The target is a bacterial pyridoxamine 5'-phosphate oxidase N-terminal domain-containing protein.

Target sequence: MEKLTLETKKILNERFNKDSIIALATVQDGMPYVRNVNGFYEDSSFYVITYALSNKMKQIEKSPYVAISGDWFTAHGKGVNLGWFCADKNRNIAKKLREAFKEWIDNGHNNFDDENTCILRIELTDGVLFSHGTRYDIDFCDKSC

Starting minibinder sequence: GDEPGSEAARKELRAQIKEAAEKYKEALKALRAGDDAEFAKLMAEVEAMLMALLKENLVEGKLDPKKPEDKKALIALIKFAQNFQTDAPDLLP

All structures and binding outcomes described here are computed predictions, and none is an experimental measurement.

The first variant carries F80L/P89Y, both in binder helix 3. Phe80 lies against the target loop formed by Asn107, Gly108 and His109, while Pro89 only grazes target Asn55. The variant is predicted to bind more weakly than the starting design. Leu80 still reaches Asn107 and His109 but not Gly108, and Tyr89 adds no contact. Poorer coverage of the loop is a plausible cause, although the two edits are not separated.

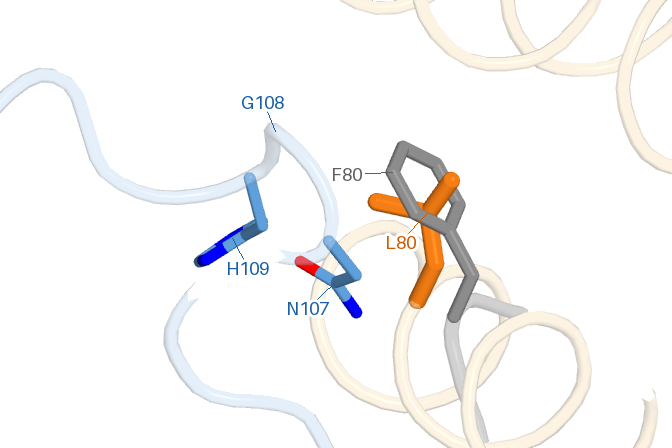
F80L beside target Asn107, Gly108 and His109, with the old side chain in gray, the new one in orange and target residues in blue. In every panel, a dashed line is a polar contact in that particular model; a bond that most other predictions lack is treated as absent in the text.

A21S/Y24Q/D87S changes other binder residues facing that loop. Ala21 touches target Gly108, Tyr24 rests on target His109, and Asp87 hydrogen-bonds to the same histidine. Predicted affinity is essentially unchanged, and the edits are not carried forward. Ser21 bonds to the Gly108 backbone, Gln24 to the backbone and side chain of His109, and Ser87 keeps the bond that aspartate made. The loop seems to accept polar partners, whose new bonds may only offset the lost aromatic packing.

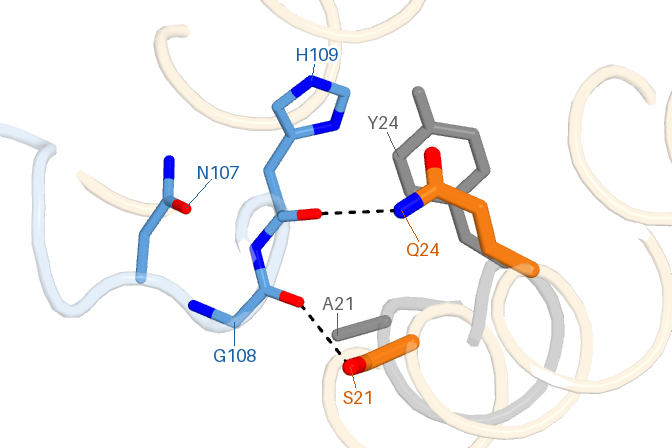
Y24Q and A21S with target Asn107, Gly108 and His109.

L28Y/F80D/N83F replaces the binder's loop-covering Phe80, the Leu28 that sits against target Tyr51, and Asn83, which touches target Trp104 and His109 and hydrogen-bonds to Asn107. The modelled interface deteriorates sharply. Asp80 bonds to His109 but leaves Gly108, and Phe83 makes no hydrogen bond. Tyr28 stays on Tyr51, while binder Arg32 loses its bond to that residue. Placing a charge where a ring lay, and a ring where an amide bonded, probably mismatches the loop.

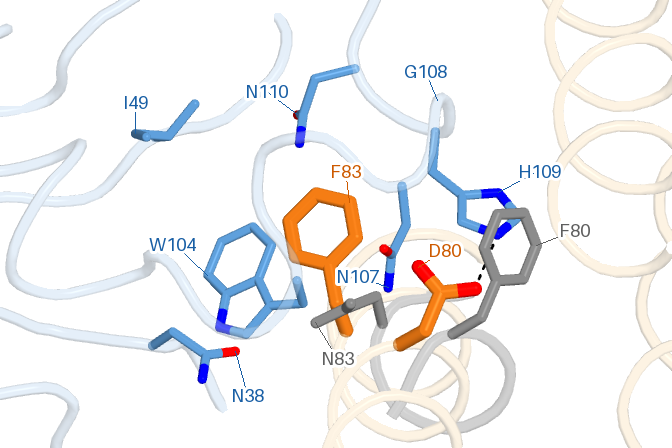
N83F and F80D among target Trp104, Asn107, Gly108, His109 and Asn110.

L31Q/N83I pairs another replacement of binder Asn83 with an edit at Leu31, which contacts target Tyr51 and Leu53. This variant ranks far lower than the starting design. It has no reliable placement on the target, so its contacts cannot be read. Isoleucine lacks the hydrogen-bonding amide of asparagine and glutamine is less hydrophobic than leucine, and either difference could matter.

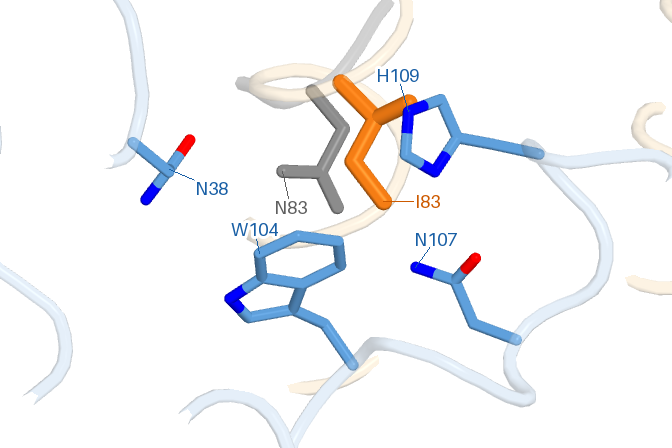
N83I laid onto the earlier design's pose, near target Asn38, Trp104, Asn107 and His109.

L28Y/F80L/N83H/D90Y revisits the binder's contacts with target Tyr51 and the His109 loop, and also replaces Asp90. That aspartate forms salt bridges with target Arg35 and Lys56 and hydrogen bonds with Asn55 and the Lys56 backbone. Predicted affinity falls steeply. The model settles on no dependable bound arrangement, perhaps because several separate patches are disturbed at once.

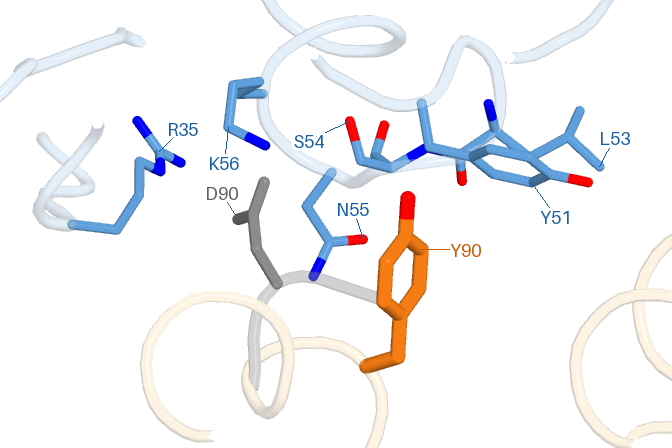
D90Y superimposed on the earlier design's pose, with target Arg35, Tyr51, Asn55 and Lys56.

F80A/D87P replaces the binder ring that covers target Asn107 to His109, together with the carboxylate that bonds to His109. The pair is predicted to diminish binding greatly, and the binder's position becomes uncertain. Alanine offers little packing surface, and proline, with no backbone amide hydrogen, may distort helix 3.

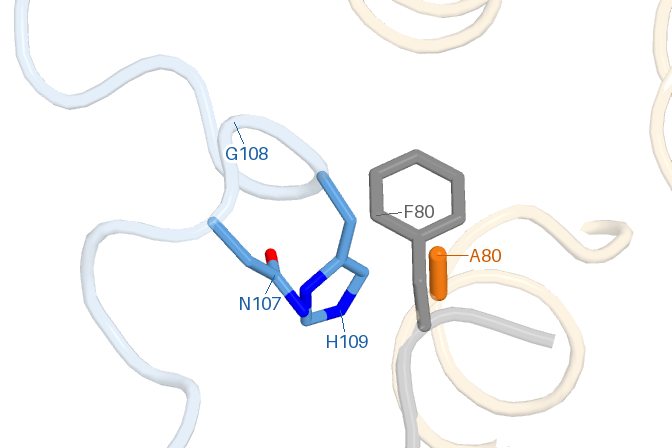
F80A overlaid on the earlier design's pose, beside target Asn107, Gly108 and His109.

With F80S/D90T, small hydroxyl residues replace binder Phe80 on the target loop and Asp90 at target Arg35 and Lys56. The variant ranks lower. Ser80 only brushes target Asn107, Thr90 holds no stable contact, and the binder shifts. Its Lys79 now reaches target Asp19 and Asn38, and its Gln82 also bonds to Asn38, but these gains apparently do not make up for the losses.

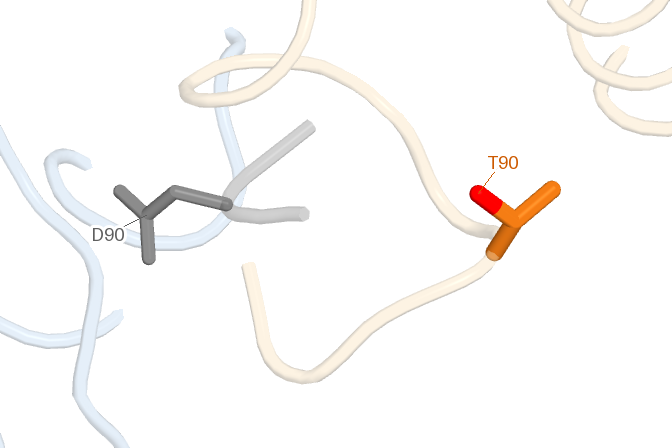
D90T with the old binder laid onto the new pose and no target residue close enough to be drawn.

L28W/N83L/D90E enlarges the binder residue on target Tyr51, replaces the amide bonded to target Asn107, and lengthens the acid paired with target Arg35 and Lys56. Binding is predicted to be much weaker. Glu90 reproduces the aspartate's contacts, Trp28 stays on Tyr51, and Leu83 touches target Trp104 and His109 without a hydrogen bond. Binder Leu91 and Leu92, however, lose their holds on target Tyr51 and Asn55, respectively. Keeping the salt bridges is evidently not enough, and the added bulk may displace the end of the binder.

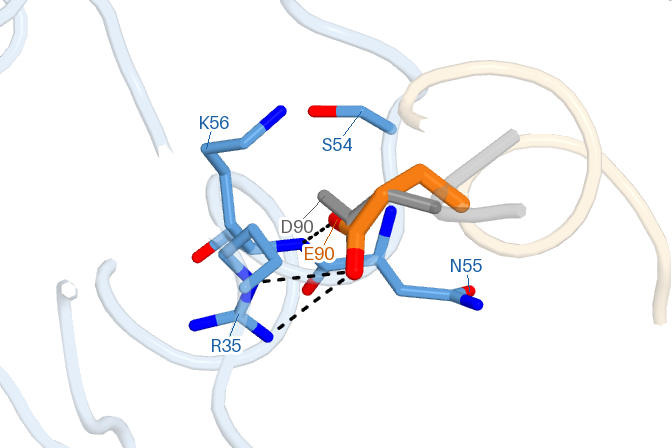
D90E with target Arg35, Ser54, Asn55 and Lys56.

The next variant is K71R/Q82R/D87K/L92M. Binder Lys71 and Gln82 have no lasting target contact, Asp87 bonds to target His109, and the Leu92 backbone bonds to target Asn55. Predicted affinity falls. Neither arginine engages the target and Met92 retains the backbone bond, while Lys87 lies against His109 and bonds to target Asn110 instead. The charge reversal at position 87 is the likeliest contributor, though it is not tested alone.

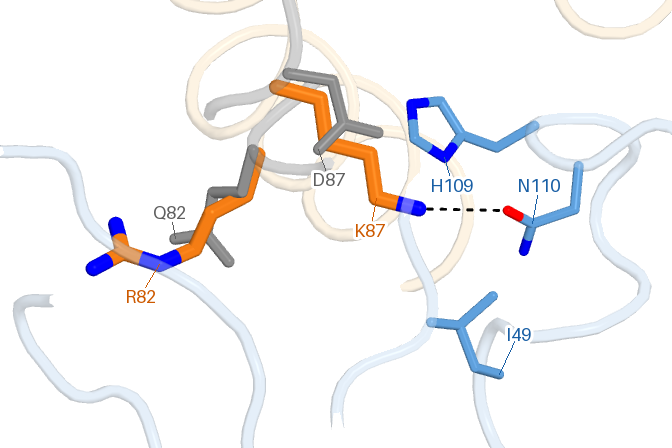
D87K and Q82R with target Ile49, His109 and Asn110.

Y24T/N83Y alters two binder residues that touch target His109, of which Asn83 also meets Trp104 and Asn107. The modelled interface deteriorates. Thr24 scarcely reaches His109, and Tyr83 touches only that histidine. Binder Asp87 also exchanges its His109 bond for a salt bridge with target Lys56. A ring at position 83 does not appear to substitute for the original arrangement around the loop.

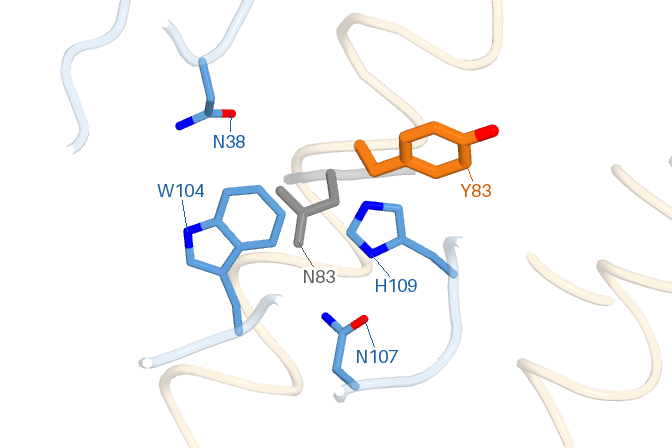
N83Y near target Asn38, Trp104, Asn107 and His109.

L28E/D90S/L91F edits binder Leu28 and Leu91, both on target Tyr51 and the latter also on Ser54, along with the salt-bridging Asp90. The result ranks far below the starting design and yields no trustworthy complex. A carboxylate beside the Tyr51 ring and the loss of one beside target Arg35 and Lys56 could both be costly.

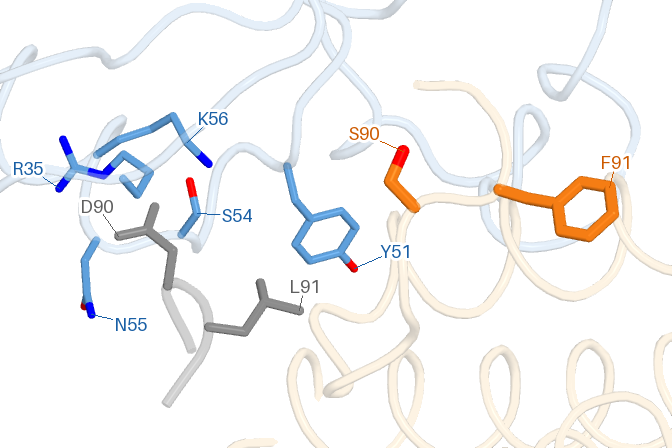
D90S and L91F laid onto the earlier design's pose, with target Arg35, Tyr51, Ser54, Asn55 and Lys56.

L58A/F84L/A88V involves residues in binder helices 2 and 3 that make no consistent contact with the target. Predicted binding stays about the same, and the starting design remains the best design so far. The new side chains also stay clear of the target. Binder Asn83 moves its hydrogen bond from target Asn107 to His109, suggesting that its exact partner can vary.

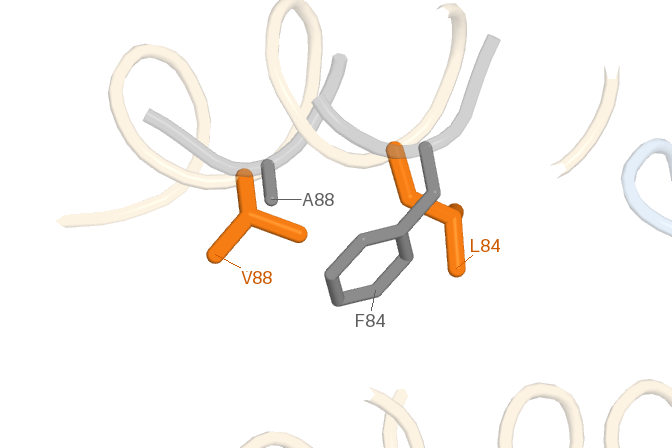
F84L and A88V, with no target residue near enough to be drawn.

L31K/R32N/P89K/D90A changes binder Leu31, on target Tyr51 and Leu53, and Arg32, which bonds to Tyr51 and pairs with target Asp114. It also replaces Pro89, near target Asn55, and the binder's neighboring Asp90. These edits are predicted to diminish binding severely. No reliable structure emerges, but removing salt-bridging residues from both helices while adding lysine near target Arg35 and Lys56 is plausibly unfavorable.

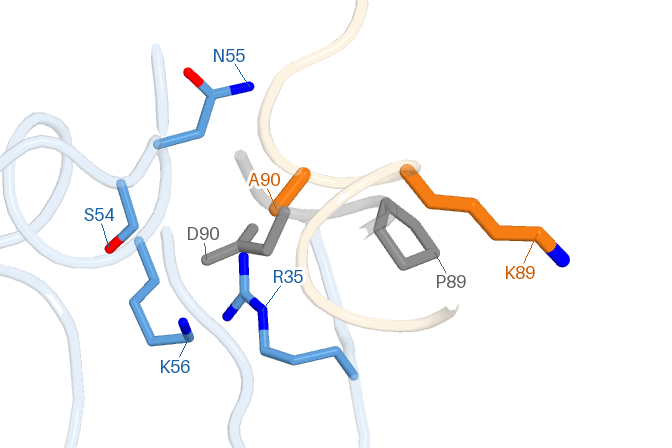
D90A and P89K with target Arg35, Ser54, Asn55 and Lys56.

N83S/D90Q/L91Y lies wholly in binder helix 3, where Asn83 bonds to target Asn107, Asp90 pairs with target Arg35 and Lys56, and Leu91 rests on target Tyr51 and Ser54. The variant is predicted to bind more weakly. Ser83 touches target His109 and bonds to it through its backbone, but Gln90 only skims target Asn55 and Tyr91 finds no regular partner. A neutral amide cannot form the salt bridges, which probably helps loosen this end of the binder.

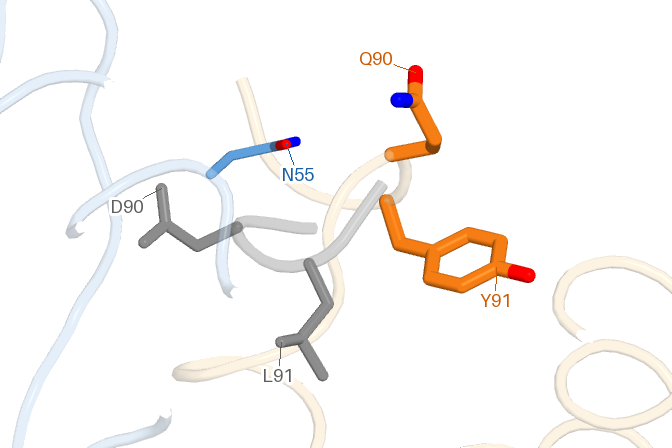
D90Q and L91Y near target Asn55, with the old binder laid onto the new pose.

L31V/K79L/D90E shortens binder Leu31 at target Tyr51 and Leu53, lengthens the salt-bridging Asp90, and replaces Lys79, which pairs with target Glu103 and lies along Trp104. Predicted affinity falls by a wide margin, and the binder cannot be placed with confidence. Glutamate kept the position 90 contacts in an earlier variant, so the missing lysine charge or valine's poor fit to a helix may contribute, though glutamate is not cleared.

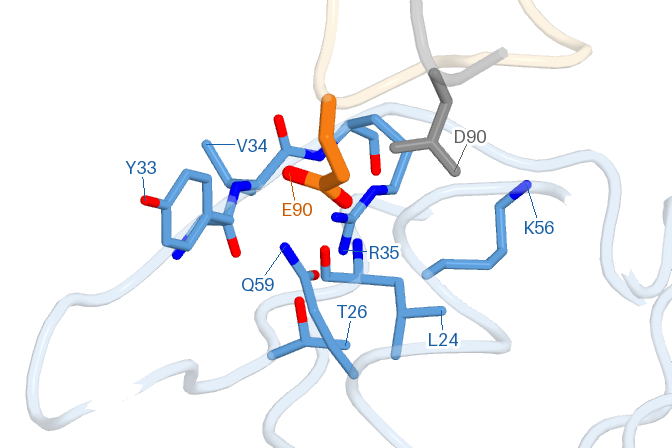
D90E laid onto the earlier design's pose, near target Tyr33, Val34, Arg35, Lys56 and Gln59.

L28M/A76E changes binder Leu28, on target Tyr51, and Ala76, a helix 3 residue with no consistent target contact. Predicted affinity rises, and this variant becomes the best design so far. Met28 stays against Tyr51, Glu76 has no stable partner, and binder Lys25 leaves target Asn111. The contacts do not explain the gain, and neither edit can be credited alone.

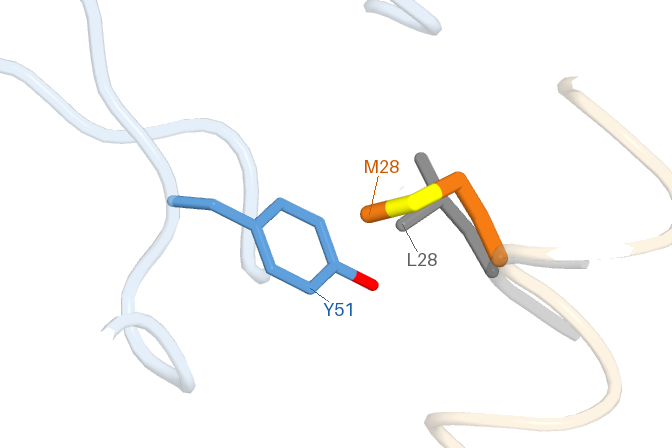
L28M beside target Tyr51.

E7R/D90Y/L92Y is made on that design. Binder Glu7 in helix 1 has no regular target contact, Asp90 pairs with target Arg35 and Lys56, and the Leu92 backbone bonds to target Asn55. The edits are predicted to boost binding and are carried forward. Arg7 does not engage the target, Tyr92 keeps the backbone bond, and Tyr90 trades the salt bridges for packing and a hydrogen bond with target Lys58. The binder shifts, bringing its Ile75 onto target Glu103 and Trp104 and its Lys25 back to Asn111, while its Leu31 leaves Tyr51. The new seating may compensate for the lost charge pairs. D90Y also appeared in a far lower-ranked variant, so its effect probably depends on the accompanying edits.

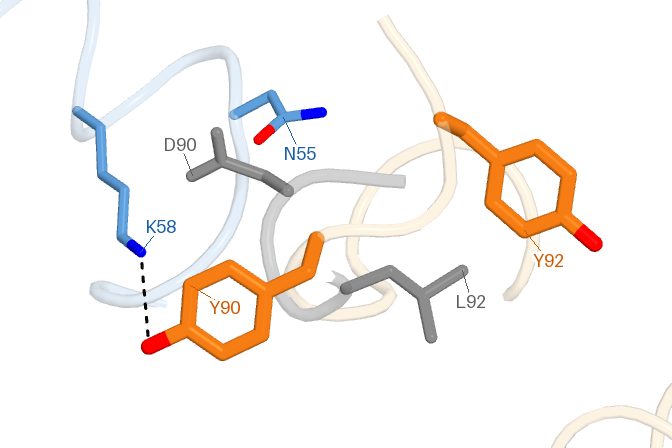
D90Y and L92Y with target Asn55 and Lys58, the old binder laid onto the new pose.

M28L/P89Q/Y90D/Y92L returns three binder positions to their starting residues and replaces Pro89, which in the shifted pose lies on target Tyr51 and Leu53. Met28 touches Tyr51, Tyr90 bonds to target Lys58, and the Tyr92 backbone bonds to target Asn55. The variant is predicted to bind more tightly than the best design so far and replaces it. Asp90 regains its salt bridges with target Arg35 and Lys56, Leu28 and Leu92 keep their predecessors' contacts, and Gln89 only brushes Asn55. Binder Arg32 and Asp87 again bond to target Tyr51 and His109, respectively. The restored polar network plausibly contributes, and removing proline may relax helix 3, but no edit is isolated.

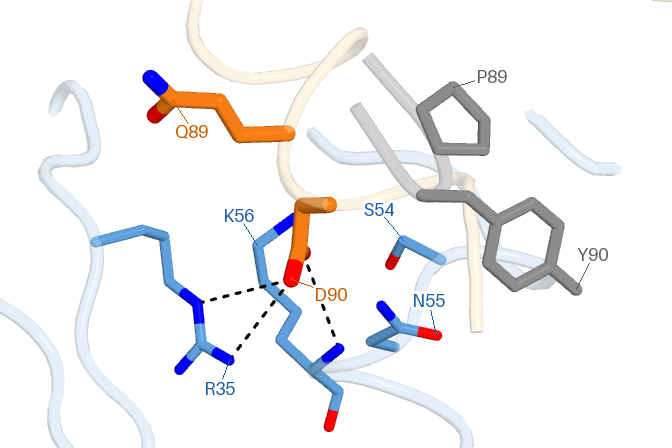
Y90D and P89Q with target Arg35, Ser54, Asn55 and Lys56, the old binder laid onto the new pose.

This variant is the best overall, ranking far above the starting design with a confidently modelled interface. Its net edits are E7R/A76E/P89Q. Of these residues, only Glu76 holds a lasting target contact, lying against Asn107 and bonding to it through its own backbone.

Final sequence: GDEPGSRAARKELRAQIKEAAEKYKEALKALRAGDDAEFAKLMAEVEAMLMALLKENLVEGKLDPKKPEDKKALIELIKFAQNFQTDAQDLLP

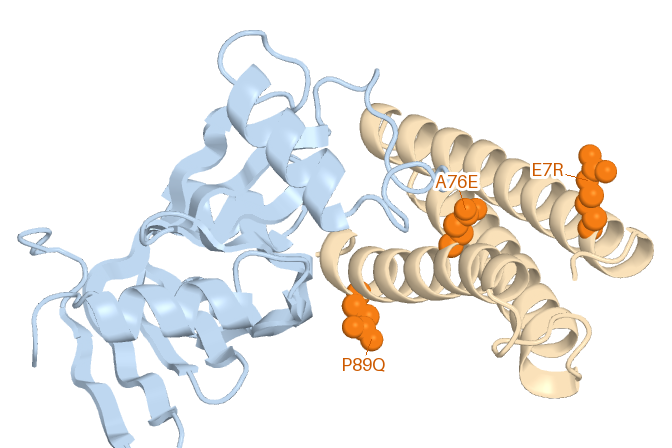
The final complex, with the target in pale blue, the binder in pale orange and the side chains that differ from the start as orange spheres.

The predictions favor a binder whose helices 1 and 3 span the target's Asn107 to His109 loop and the patch around Tyr51 and Lys56. At the loop, they favor an aromatic ring at binder position 80, a small hydrogen-bonding amide at 83 and aspartate at 87, although serine there is tolerated alongside polar residues at 21 and 24. Binder Lys79 supplies a positive charge for target Glu103 or Asp19 while lying along Trp104. Around target Tyr51 and Ser54, the preferred binder residues are leucine or methionine at 28, leucine at 31 and 91, and an arginine at 32 that also reaches target Asp114. Aspartate at 90 suits target Arg35, Asn55 and Lys56, with tyrosine an alternative in one shifted pose. Arg7, Glu76 and Gln89 are favored as a set, with their separate roles unresolved. With the caution that every variant combines edits, the predictions disfavor smaller or charged residues at 80, hydrophobic or aromatic ones at 83, lysine or proline at 87, rings at 28 or 91, and small neutral residues at 90.